Nanobody substitutions against a PadR family transcriptional regulator

The most distinctive residue of this site is an arginine in a loop of the target, a positive charge that an acidic residue of the binder can pair with. The target is a PadR family transcriptional regulator from Pseudomonadota, a DNA-binding protein of which the sequence shown may be one domain. The binder is a nanobody, and both chains are numbered sequentially from their first residue as shown.

Target sequence: MKMSQSGLLVLKVFLEHASAPIYGYTLMQAAGISSGTLYPLLARFEAEGLLTSAWETSDPAKAGRPRRRLYRMTAHGTRVATEVLSQLRGGVLV

Starting nanobody sequence: DVQLVESGGGLVQAGGSLGLSCAASGTISNILGMGWYRQAPGKQREMVATSIIFGITKYADSAKGRFTISRDNAKNTVYLQMNSLKPEDTAVYYCNYVLLVGAFSLRDYWGQGTQVTVSS

Structure prediction before any mutation:
Amino acid sequence: MKMSQSGLLVLKVFLEHASAPIYGYTLMQAAGISSGTLYPLLARFEAEGLLTSAWETSDPAKAGRPRRRLYRMTAHGTRVATEVLSQLRGGVLV
Amino acid sequence: DVQLVESGGGLVQAGGSLGLSCAASGTISNILGMGWYRQAPGKQREMVATSIIFGITKYADSAKGRFTISRDNAKNTVYLQMNSLKPEDTAVYYCNYVLLVGAFSLRDYWGQGTQVTVSS
């Protein structure tokens, strides 16, 4: 699998945050990348089965704030990310 | 079940400072975010500041450089320090906790609100 530096940073954020879902804004800030870089990566990772995403579900009358897109790493994504990052110890390939 | 209690609102002169707090009680787990929102008369509720995982914060443009959100996990309390207050900051301020209750299902909890009034 060919992986950019930004892709590795995103996978690392997911691995550090266990199994909890993450907002796109959180991913941008934690990985230190722009939205223009992030969202194509998220789309690719989801297409490859590494992530799933959905709009948050909540009682709209009680939420009182805009709905946001949440992203989760799949079990397959966890295995792939762990392998890729372990093979690149000490460096990141672009 | 989570209950939120806000305090610290009041009347202050323009240029002054005010600290808000929001204590949460009950069983609290799987928190995705905490924040402060405000609603002025005749306006929609707007985000002021949020604190999310990894210690990442987000501020409305109107609050940047003047307001600071912080958290005391031991007390289950979130704070909003407001400095250099302006009359346009006058509003009811609400704290918000967002908990994960399913794979993509969230539950919002809101405080009852505390009035902040900034006189010119």
């Amino acid at each position: 699998m060919k992986m950019s530096q930004s892709g590795l940073l995103v996978l690392k954020v997911f691995l550090e945050h266990a199994s909890a879902p993450i907002y796109g804004y959180t991913l941008m800030q934690a990985a230190g990348i722009s939205s223009g870089t992030l969202y194509p990566l998220l789309a690719r990772f989801e297409a490859e089965g590494l992530l799933t995403s959905a709009w948050e579900t909540s009682d709209p009358a009680k939420a009182g704030r805009p709905r946001r897109r949440l992203y989760r790493m799949t079990a397959h994504g966890t295995r792939v990310a762990t392998e890729v990052l372990s093979q690149l110890r000490g460096g990141v390939l672009v | 079940d989570v209950q939120l209690v806000e305090s610290g609102g009041g009347l202050v002169q323009a240029g002054g400072s005010l600290g808000l707090s929001c204590a949460a009680s009950g069983t609290i787990s799987n928190i995705l975010g905490m924040g402060w929102y405000r609603q002025a008369p005749g306006k929609q509720r707007e985000m002021v500041a949020t604190s999310i995982i990894f210690g990442i914060t987000k501020y409305a443009d109107s609050a940047k450089g003047r307001f600071t959100i912080s958290r005391d996990n031991a007390k289950n309390t979130v704070y909003l320090q407001m400095n250099s207050l302006k009359p346009e900051d006058t509003a009811v301020y609400y704290c918000n906790y967002v908990l994960l209750v399913g794979a993509f299902s969230l539950r919002d909890y809101w405080g009852q609100g505390t009035q902040v009034t900034v006189s010119s």

That arginine is the target's R65, and in the starting design the binder's D108, in CDR3, formed a salt bridge with it. Nearby, the binder's F104 lay against the target strands at S53, A54, L70 and R72, and its L106 against E56 and L70. CDR2 covered a different patch, made of the target's helix residues T26, Q29 and A30 and the loop around H17 and I22. Structures and binding effects alike were computed, the latter from a structure prediction model's scoring of the interface, and nothing was measured. Whether any of these designs binds is unknown.

1. The first design carried three substitutions. T57L and K58N were in CDR2, where T57 had only grazed the target's Y25 and K58 had packed against it. L100I was in CDR3, where L100 had rested on P21. The design scored above the starting design and became the current lead. N58 now hydrogen-bonded to the target's Q29, I100 kept P21, and L57 had no steady partner. Y37 and V98 both lost their contact with R65. A polar pairing between N58 and Q29 may have helped, but the three changes cannot be separated.

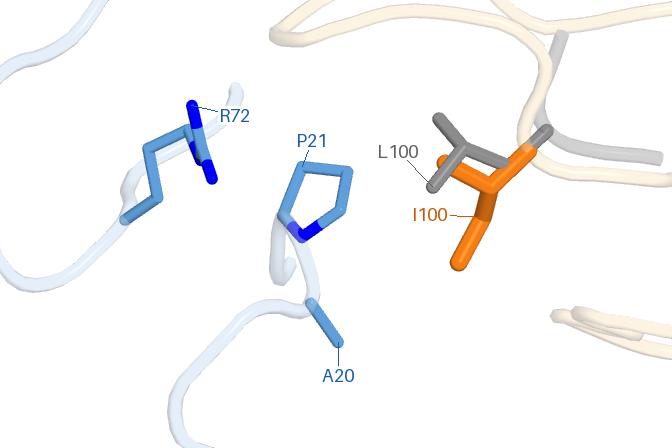
Close-up of L100I, with the old side chain gray, the new one orange and the target's A20, P21 and R72 blue. Throughout, dashed lines are the polar contacts of just the one model drawn; the description keeps to bonds found in a majority of the models.

2. The next design made one substitution, I56G, in CDR2. I56 had packed against Q29 and A30 on the target's helix. Removing its side chain was predicted to be beneficial, and this design became the current lead. G56 itself made only slight contact with T26 and Q29, while L57 gained a backbone hydrogen bond to Q29 and V98 returned to R65. F54 gave up V13 and T26. Perhaps the smaller residue let the loop sit closer to the helix.

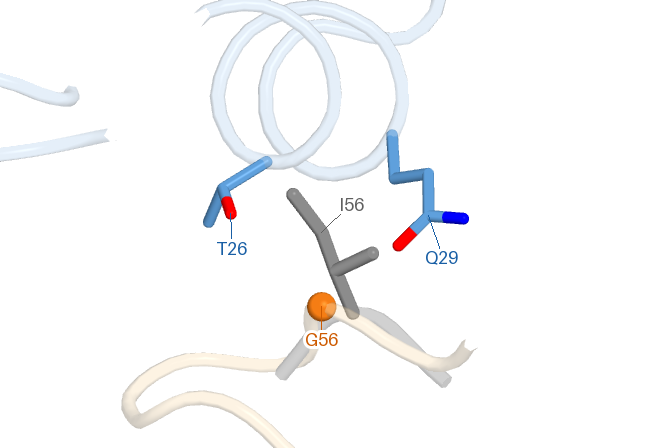
Close-up of I56G, with the old binder laid onto the new pose and the target's T26 and Q29 shown.

3. Three substitutions followed: I52F in CDR2, with F104Y and S105Y in CDR3. I52 had packed on the target's Y23 and Y25, F104 on T52, S53, A54, L70 and R72, and S105 had made light contact with T57. The design underperformed in silico by a wide margin, so the current lead stayed. The model found no dependable placement for it, which leaves no new contacts to read. Two of the changes added considerable bulk, a possible cause, though none can be singled out.

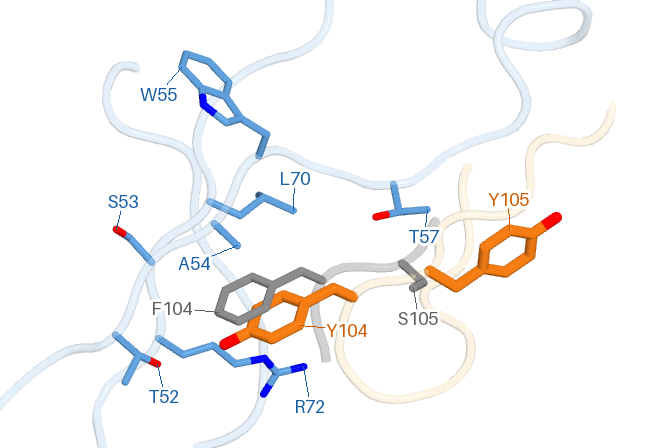
Close-up of F104Y and S105Y, laid onto the earlier design's pose, near the target's T52, S53, A54, W55, T57, L70 and R72.

4. I52W was then tried alone, replacing the isoleucine that touched Y23 and Y25 of the target. By the model, the design was far less likely to bind than the current lead, which was kept. The predicted complex was too uncertain for its contacts to be trusted. Tryptophan is much larger than isoleucine, and probably did not fit between CDR2 and the two tyrosines.

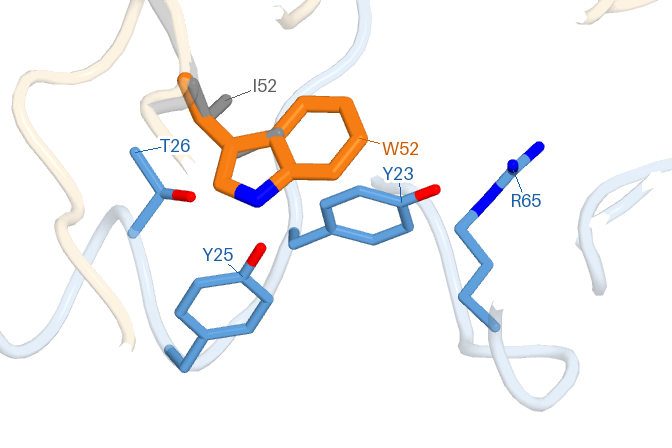
Close-up of I52W, laid onto the earlier design's pose, near the target's Y23, Y25, T26 and R65.

5. I100P changed a CDR3 residue that had packed on the target's A20 and P21. The predicted effect was strongly negative, and the current lead did not change. No reliable arrangement emerged, so the fate of the A20 and P21 contacts is unknown. Proline restricts the backbone, which may have kept CDR3 from taking the shape it had in the lead.

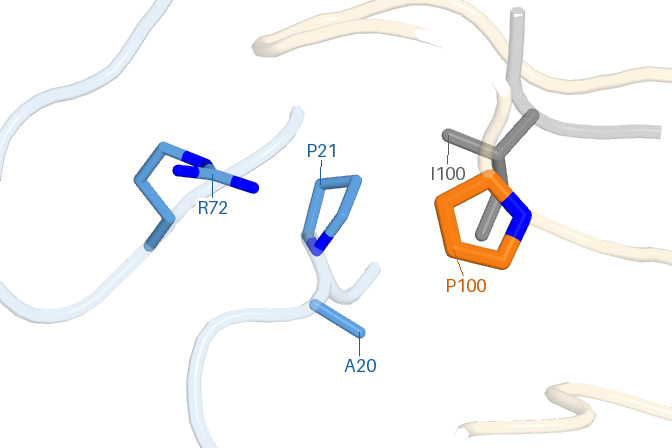
Close-up of I100P near the target's A20, P21 and R72.

6. This design combined I53V and G55P in CDR2 with L106F in CDR3. I53 had lightly touched H17, A20 and T26, and G55 had brushed Q29. L106 had packed on E56 and L70 while its backbone paired with that of T57. The design scored far below the current lead and was set aside. Its pose was unresolved. A stiff proline and a larger aromatic ring arrived together, and this result does not say which mattered.

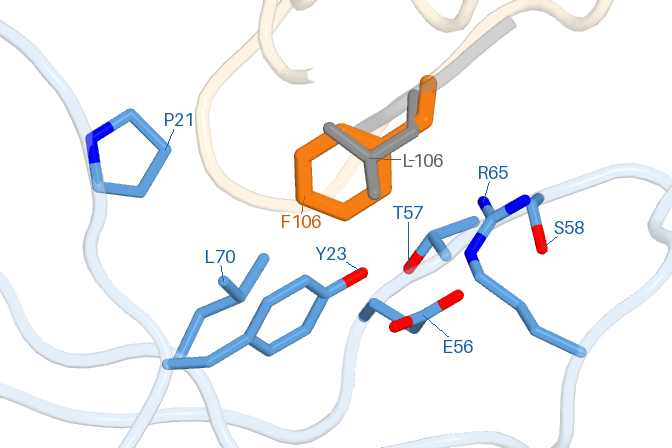
Close-up of L106F, laid onto the earlier design's pose, near the target's P21, Y23, E56, T57, S58, R65 and L70.

7. L32S in CDR1 was joined by F54Y and G56S in CDR2. L32 had packed on the target's Y23, F54 on H17, and G56 had made marginal contact with T26 and Q29. Together they were predicted to be severely deleterious, and the current lead held. The model gave no trustworthy interface. All three made the surface more polar, and L32S removed an apolar side chain facing Y23, but the loss cannot be assigned to one of them.

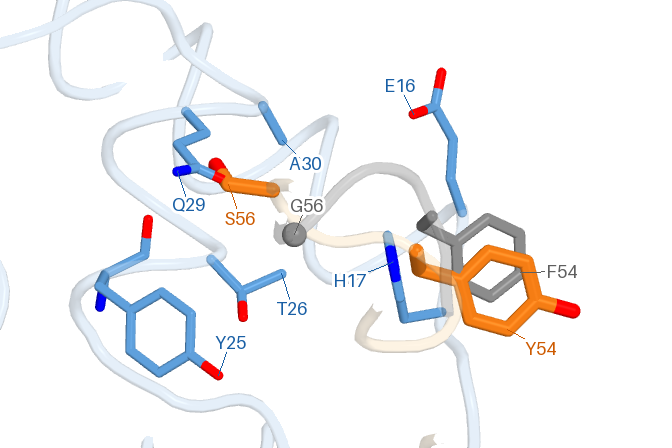
Close-up of F54Y and G56S, laid onto the earlier design's pose, near the target's E16, H17, Y25, T26, Q29 and A30.

8. L106F now stood alone, at the CDR3 position that had rested on the target's E56 and L70. It fell far below the current lead in silico, which therefore remained. Again the binder could not be placed with any certainty. Phenylalanine is also apolar, so the likelier problem is its size and shape. This substitution is enough by itself to account for the sixth design's loss, whatever I53V and G55P did.

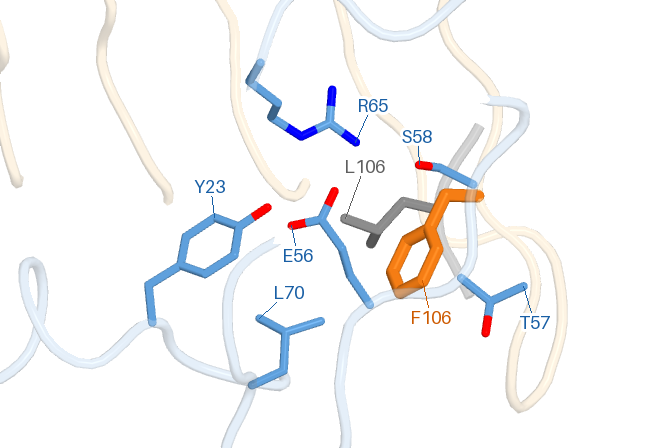
Close-up of L106F alone, laid onto the earlier design's pose, near the target's Y23, E56, T57, S58, R65 and L70.

9. L106F returned with G55I and G56P, two CDR2 changes at glycines that had made only faint contact with the target's helix, G55 with Q29 and G56 with T26 and Q29. The design was much less likely to bind, by the model, and was not carried forward. No usable contacts were predicted. L106F had already failed alone, so the two glycine positions remain untested here.

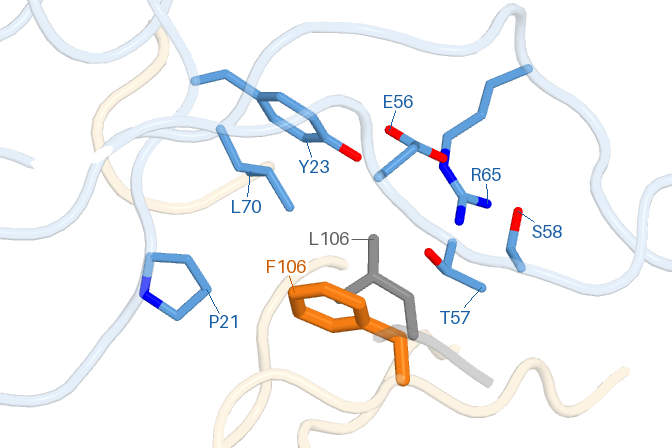
Close-up of L106F, laid onto the earlier design's pose, near the target's P21, Y23, E56, T57, S58, R65 and L70.

10. G102R put a long, charged side chain at a CDR3 glycine that had only skimmed the target's R72. The predicted effect was heavily negative, leaving the current lead in place. Where the new arginine would sit could not be determined. Two positive charges near each other would tend to repel, which may have contributed.

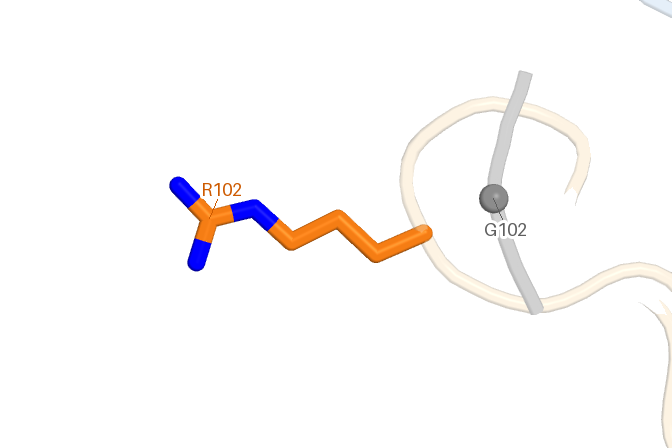
Close-up of G102R, laid onto the earlier design's pose, with no target residue near enough to be drawn.

11. D108L replaced the CDR3 aspartate that formed the salt bridge with the target's R65 and also packed on K62 and A63. The design was outperformed by a large margin in silico, and the current lead stayed. The modelled complex was not dependable. Leucine carries no charge and cannot pair with R65, which is the likely reason.

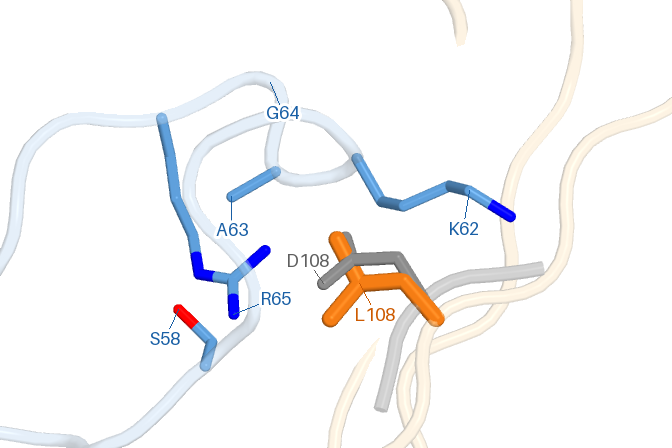
Close-up of D108L, laid onto the earlier design's pose, near the target's S58, K62, A63, G64 and R65.

12. I52L was a gentle change, from one branched apolar residue to another of the same size, at the CDR2 position facing Y23 and Y25. It scored below the current lead, though not drastically, and was not kept. L52 held both tyrosines and added T26, F54 and F104 gained backbone hydrogen bonds to H17 and T57, and S105 hydrogen-bonded to T57. Only Y37's contact with G64 was lost. The contacts do not explain the lower score.

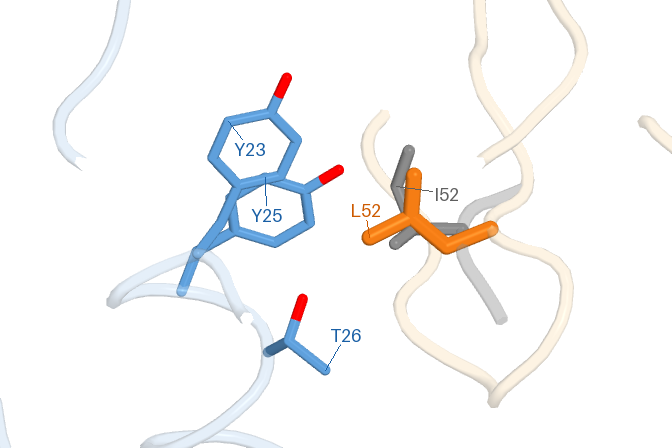
Close-up of I52L near the target's Y23, Y25 and T26.

13. F54N in CDR2 came with L106M and D108I in CDR3. F54 had packed on the target's H17, L106 on E56 and L70, and D108 had held R65 through its charge. The design was predicted to be sharply deleterious, so the current lead was unchanged. It yielded no settled pose. D108I removed the charge facing R65, as D108L had, and that is a plausible cause, though F54N and L106M may have added to it.

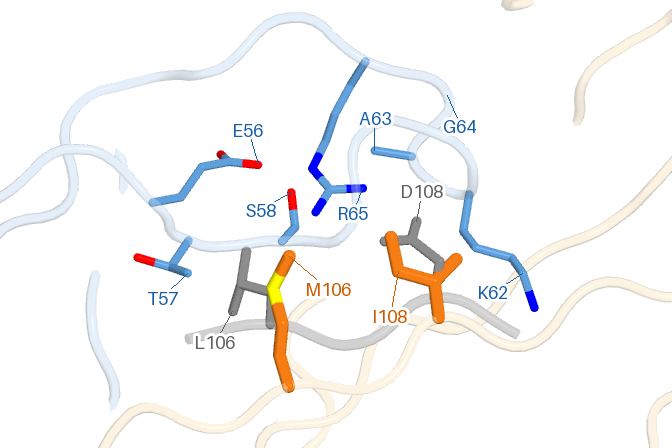
Close-up of L106M and D108I, laid onto the earlier design's pose, near the target's E56, T57, S58, K62, A63, G64 and R65.

14. G56Q in CDR2 was combined with I100V and S105R in CDR3. G56 had barely met T26 and Q29, I100 had packed on A20 and P21, and S105 had touched T57 weakly. The design underperformed the current lead, which was retained. Q56 packed on T26 and Q29 and hydrogen-bonded to T26, yet L57 lost its backbone hydrogen bond to Q29. V100 kept only P21, and R105 did no more than S105. The smaller valine may have cost the A20 contact, but the drop cannot be pinned on one change.

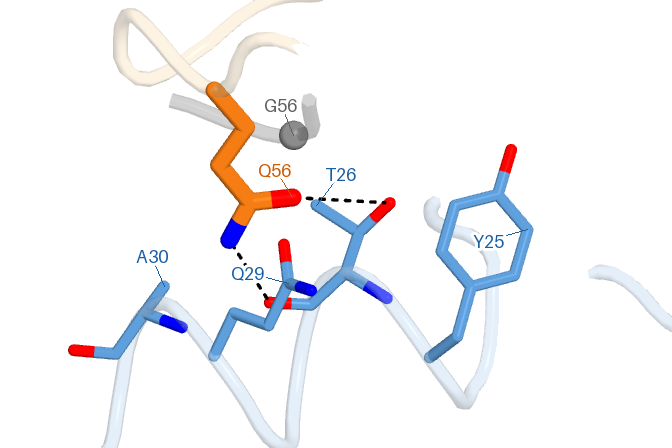
Close-up of G56Q near the target's Y25, T26, Q29 and A30.

15. L32W, I52W and F54S changed three residues that had packed on Y23, on Y23 and Y25, and on H17 of the target. By the model, binding was far less likely than for the current lead, which stayed. There was no stable prediction to interpret. I52W had been just as damaging alone, probably through its bulk, so L32W and F54S cannot be judged from this design.

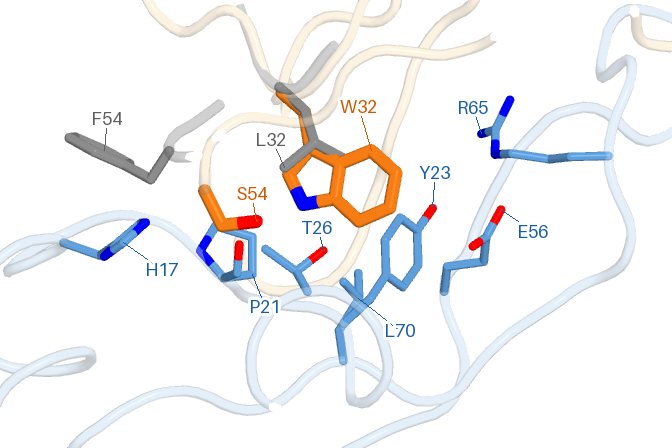
Close-up of L32W and F54S, laid onto the earlier design's pose, near the target's H17, P21, Y23, T26, E56, R65 and L70.

16. I52V, I53L and F54A reworked three neighbors in CDR2. I52 had packed on Y23 and Y25, I53 had lightly touched H17, A20 and T26, and F54 had packed on H17. The design outperformed the current lead in silico and took its place. V52 kept both tyrosines, L53 packed on H17 and A20, and A54 reached H17 and I22. Y37 regained R65, and S105 hydrogen-bonded to T57. Less bulk at 52 and 54 may have let the loop settle closer, though the three effects are not separated.

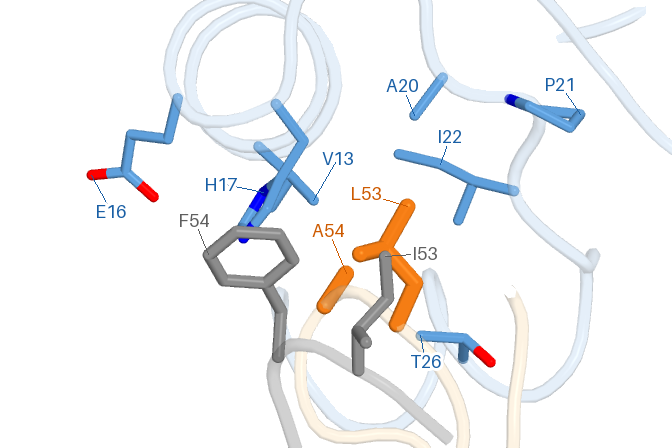
Close-up of I53L and F54A near the target's V13, E16, H17, A20, P21, I22 and T26.

17. V52L and L57H in CDR2 joined L106W in CDR3. V52 had packed on Y23 and Y25, L57 had given a backbone hydrogen bond to Q29, and L106 had packed on E56 and L70. The design scored far below the current lead and went no further. The prediction left its contacts undefined. Tryptophan is larger still than the phenylalanine that had failed at 106, so crowding there is a reasonable suspicion.

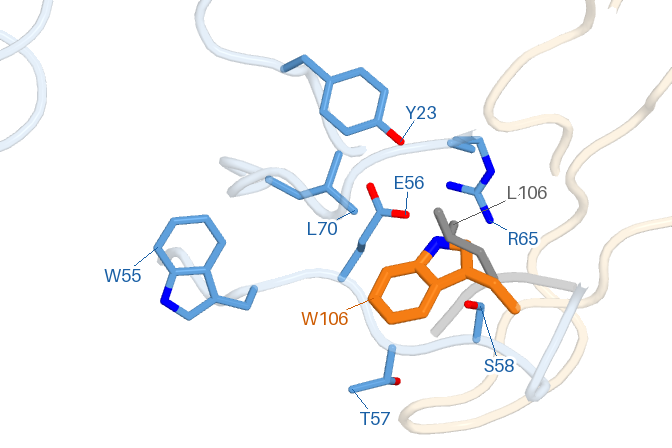
Close-up of L106W, laid onto the earlier design's pose, near the target's Y23, W55, E56, T57, S58, R65 and L70.

18. L53G and G55A in CDR2 were paired with F104D in CDR3. L53 had packed on H17 and A20, G55 had slightly touched T26 and Q29, and F104 had covered T52, S53, A54, L70 and R72. The predicted effect was strongly negative, and the current lead was kept. No convincing pose came out. F104D exchanged a large aromatic ring for a small charged group beside apolar L70, a likely but unisolated cause.

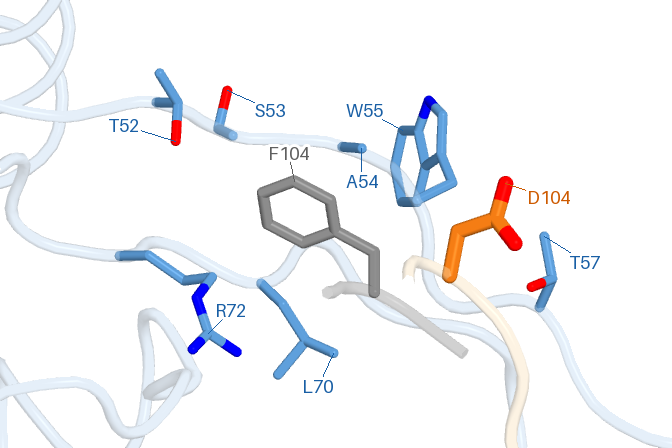
Close-up of F104D, laid onto the earlier design's pose, near the target's T52, S53, A54, W55, T57, L70 and R72.

19. S105T, R107H and D108G all fell in CDR3. S105 had hydrogen-bonded to T57, R107 had no steady partner on the target, and D108 had formed the salt bridge with R65. The design was predicted to be far worse than the current lead, which stood. Its interface could not be read. Glycine has no side chain to answer R65, so losing that charge is the likeliest reason, with the other two changes unresolved.

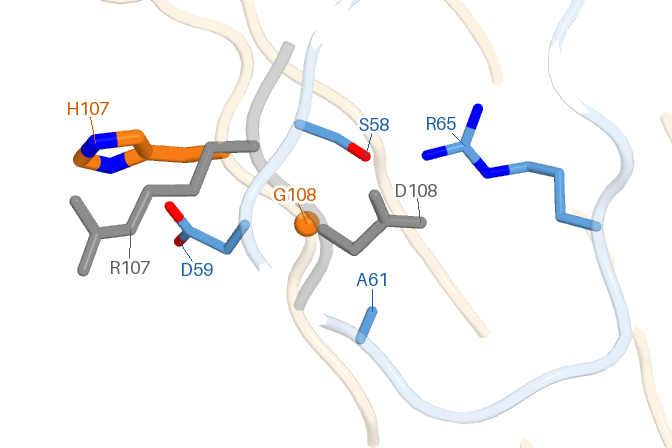
Close-up of R107H and D108G, laid onto the earlier design's pose, near the target's S58, D59, A61 and R65.

The sixteenth design was therefore the best overall. It scored far above the starting design, and its predicted interface was held with moderate confidence.

Final nanobody sequence: DVQLVESGGGLVQAGGSLGLSCAASGTISNILGMGWYRQAPGKQREMVATSVLAGGLNYADSAKGRFTISRDNAKNTVYLQMNSLKPEDTAVYYCNYVLIVGAFSLRDYWGQGTQVTVSS

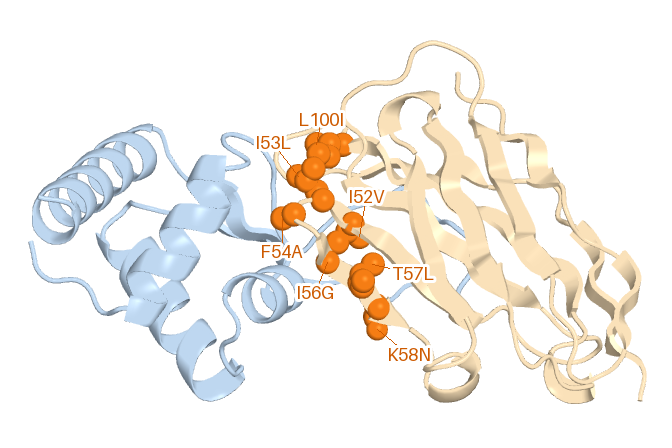
The whole final complex, with the target pale blue, the binder pale orange and the side chains that differ from the start shown as orange spheres.

What the predictions favor is a binder whose CDR3 spans the target's strands and the R65 loop while a slim CDR2 lies along its helix and the H17 to Y25 stretch. The firmest evidence is at positions tested alone. Position 108 needs a negative charge for R65: leucine failed there by itself, and isoleucine and glycine were in designs that failed. Position 106 favored leucine against E56 and L70. Phenylalanine failed alone, and tryptophan and methionine failed in company. Position 100 favored isoleucine against P21 and should not be proline, while valine appeared only in a weaker combination. Glycine at 102 should not become arginine.

In CDR2, position 52 called for a compact apolar residue against Y23 and Y25. Tryptophan failed alone and leucine was somewhat worse, while valine was in the best design. Glycine at 56 was predicted to be better than isoleucine, and no replacement for it helped, though each was tested only alongside other changes. Leucine at 53 and alanine at 54 suited the patch around H17, but they arrived together with V52, so their separate worth is unknown. F104 appeared to want its aromatic ring over A54 and L70. Tyrosine and aspartate both failed there, but never alone. The predictions advise against adding bulk at 52 or 106, and against giving up the charge that faces R65.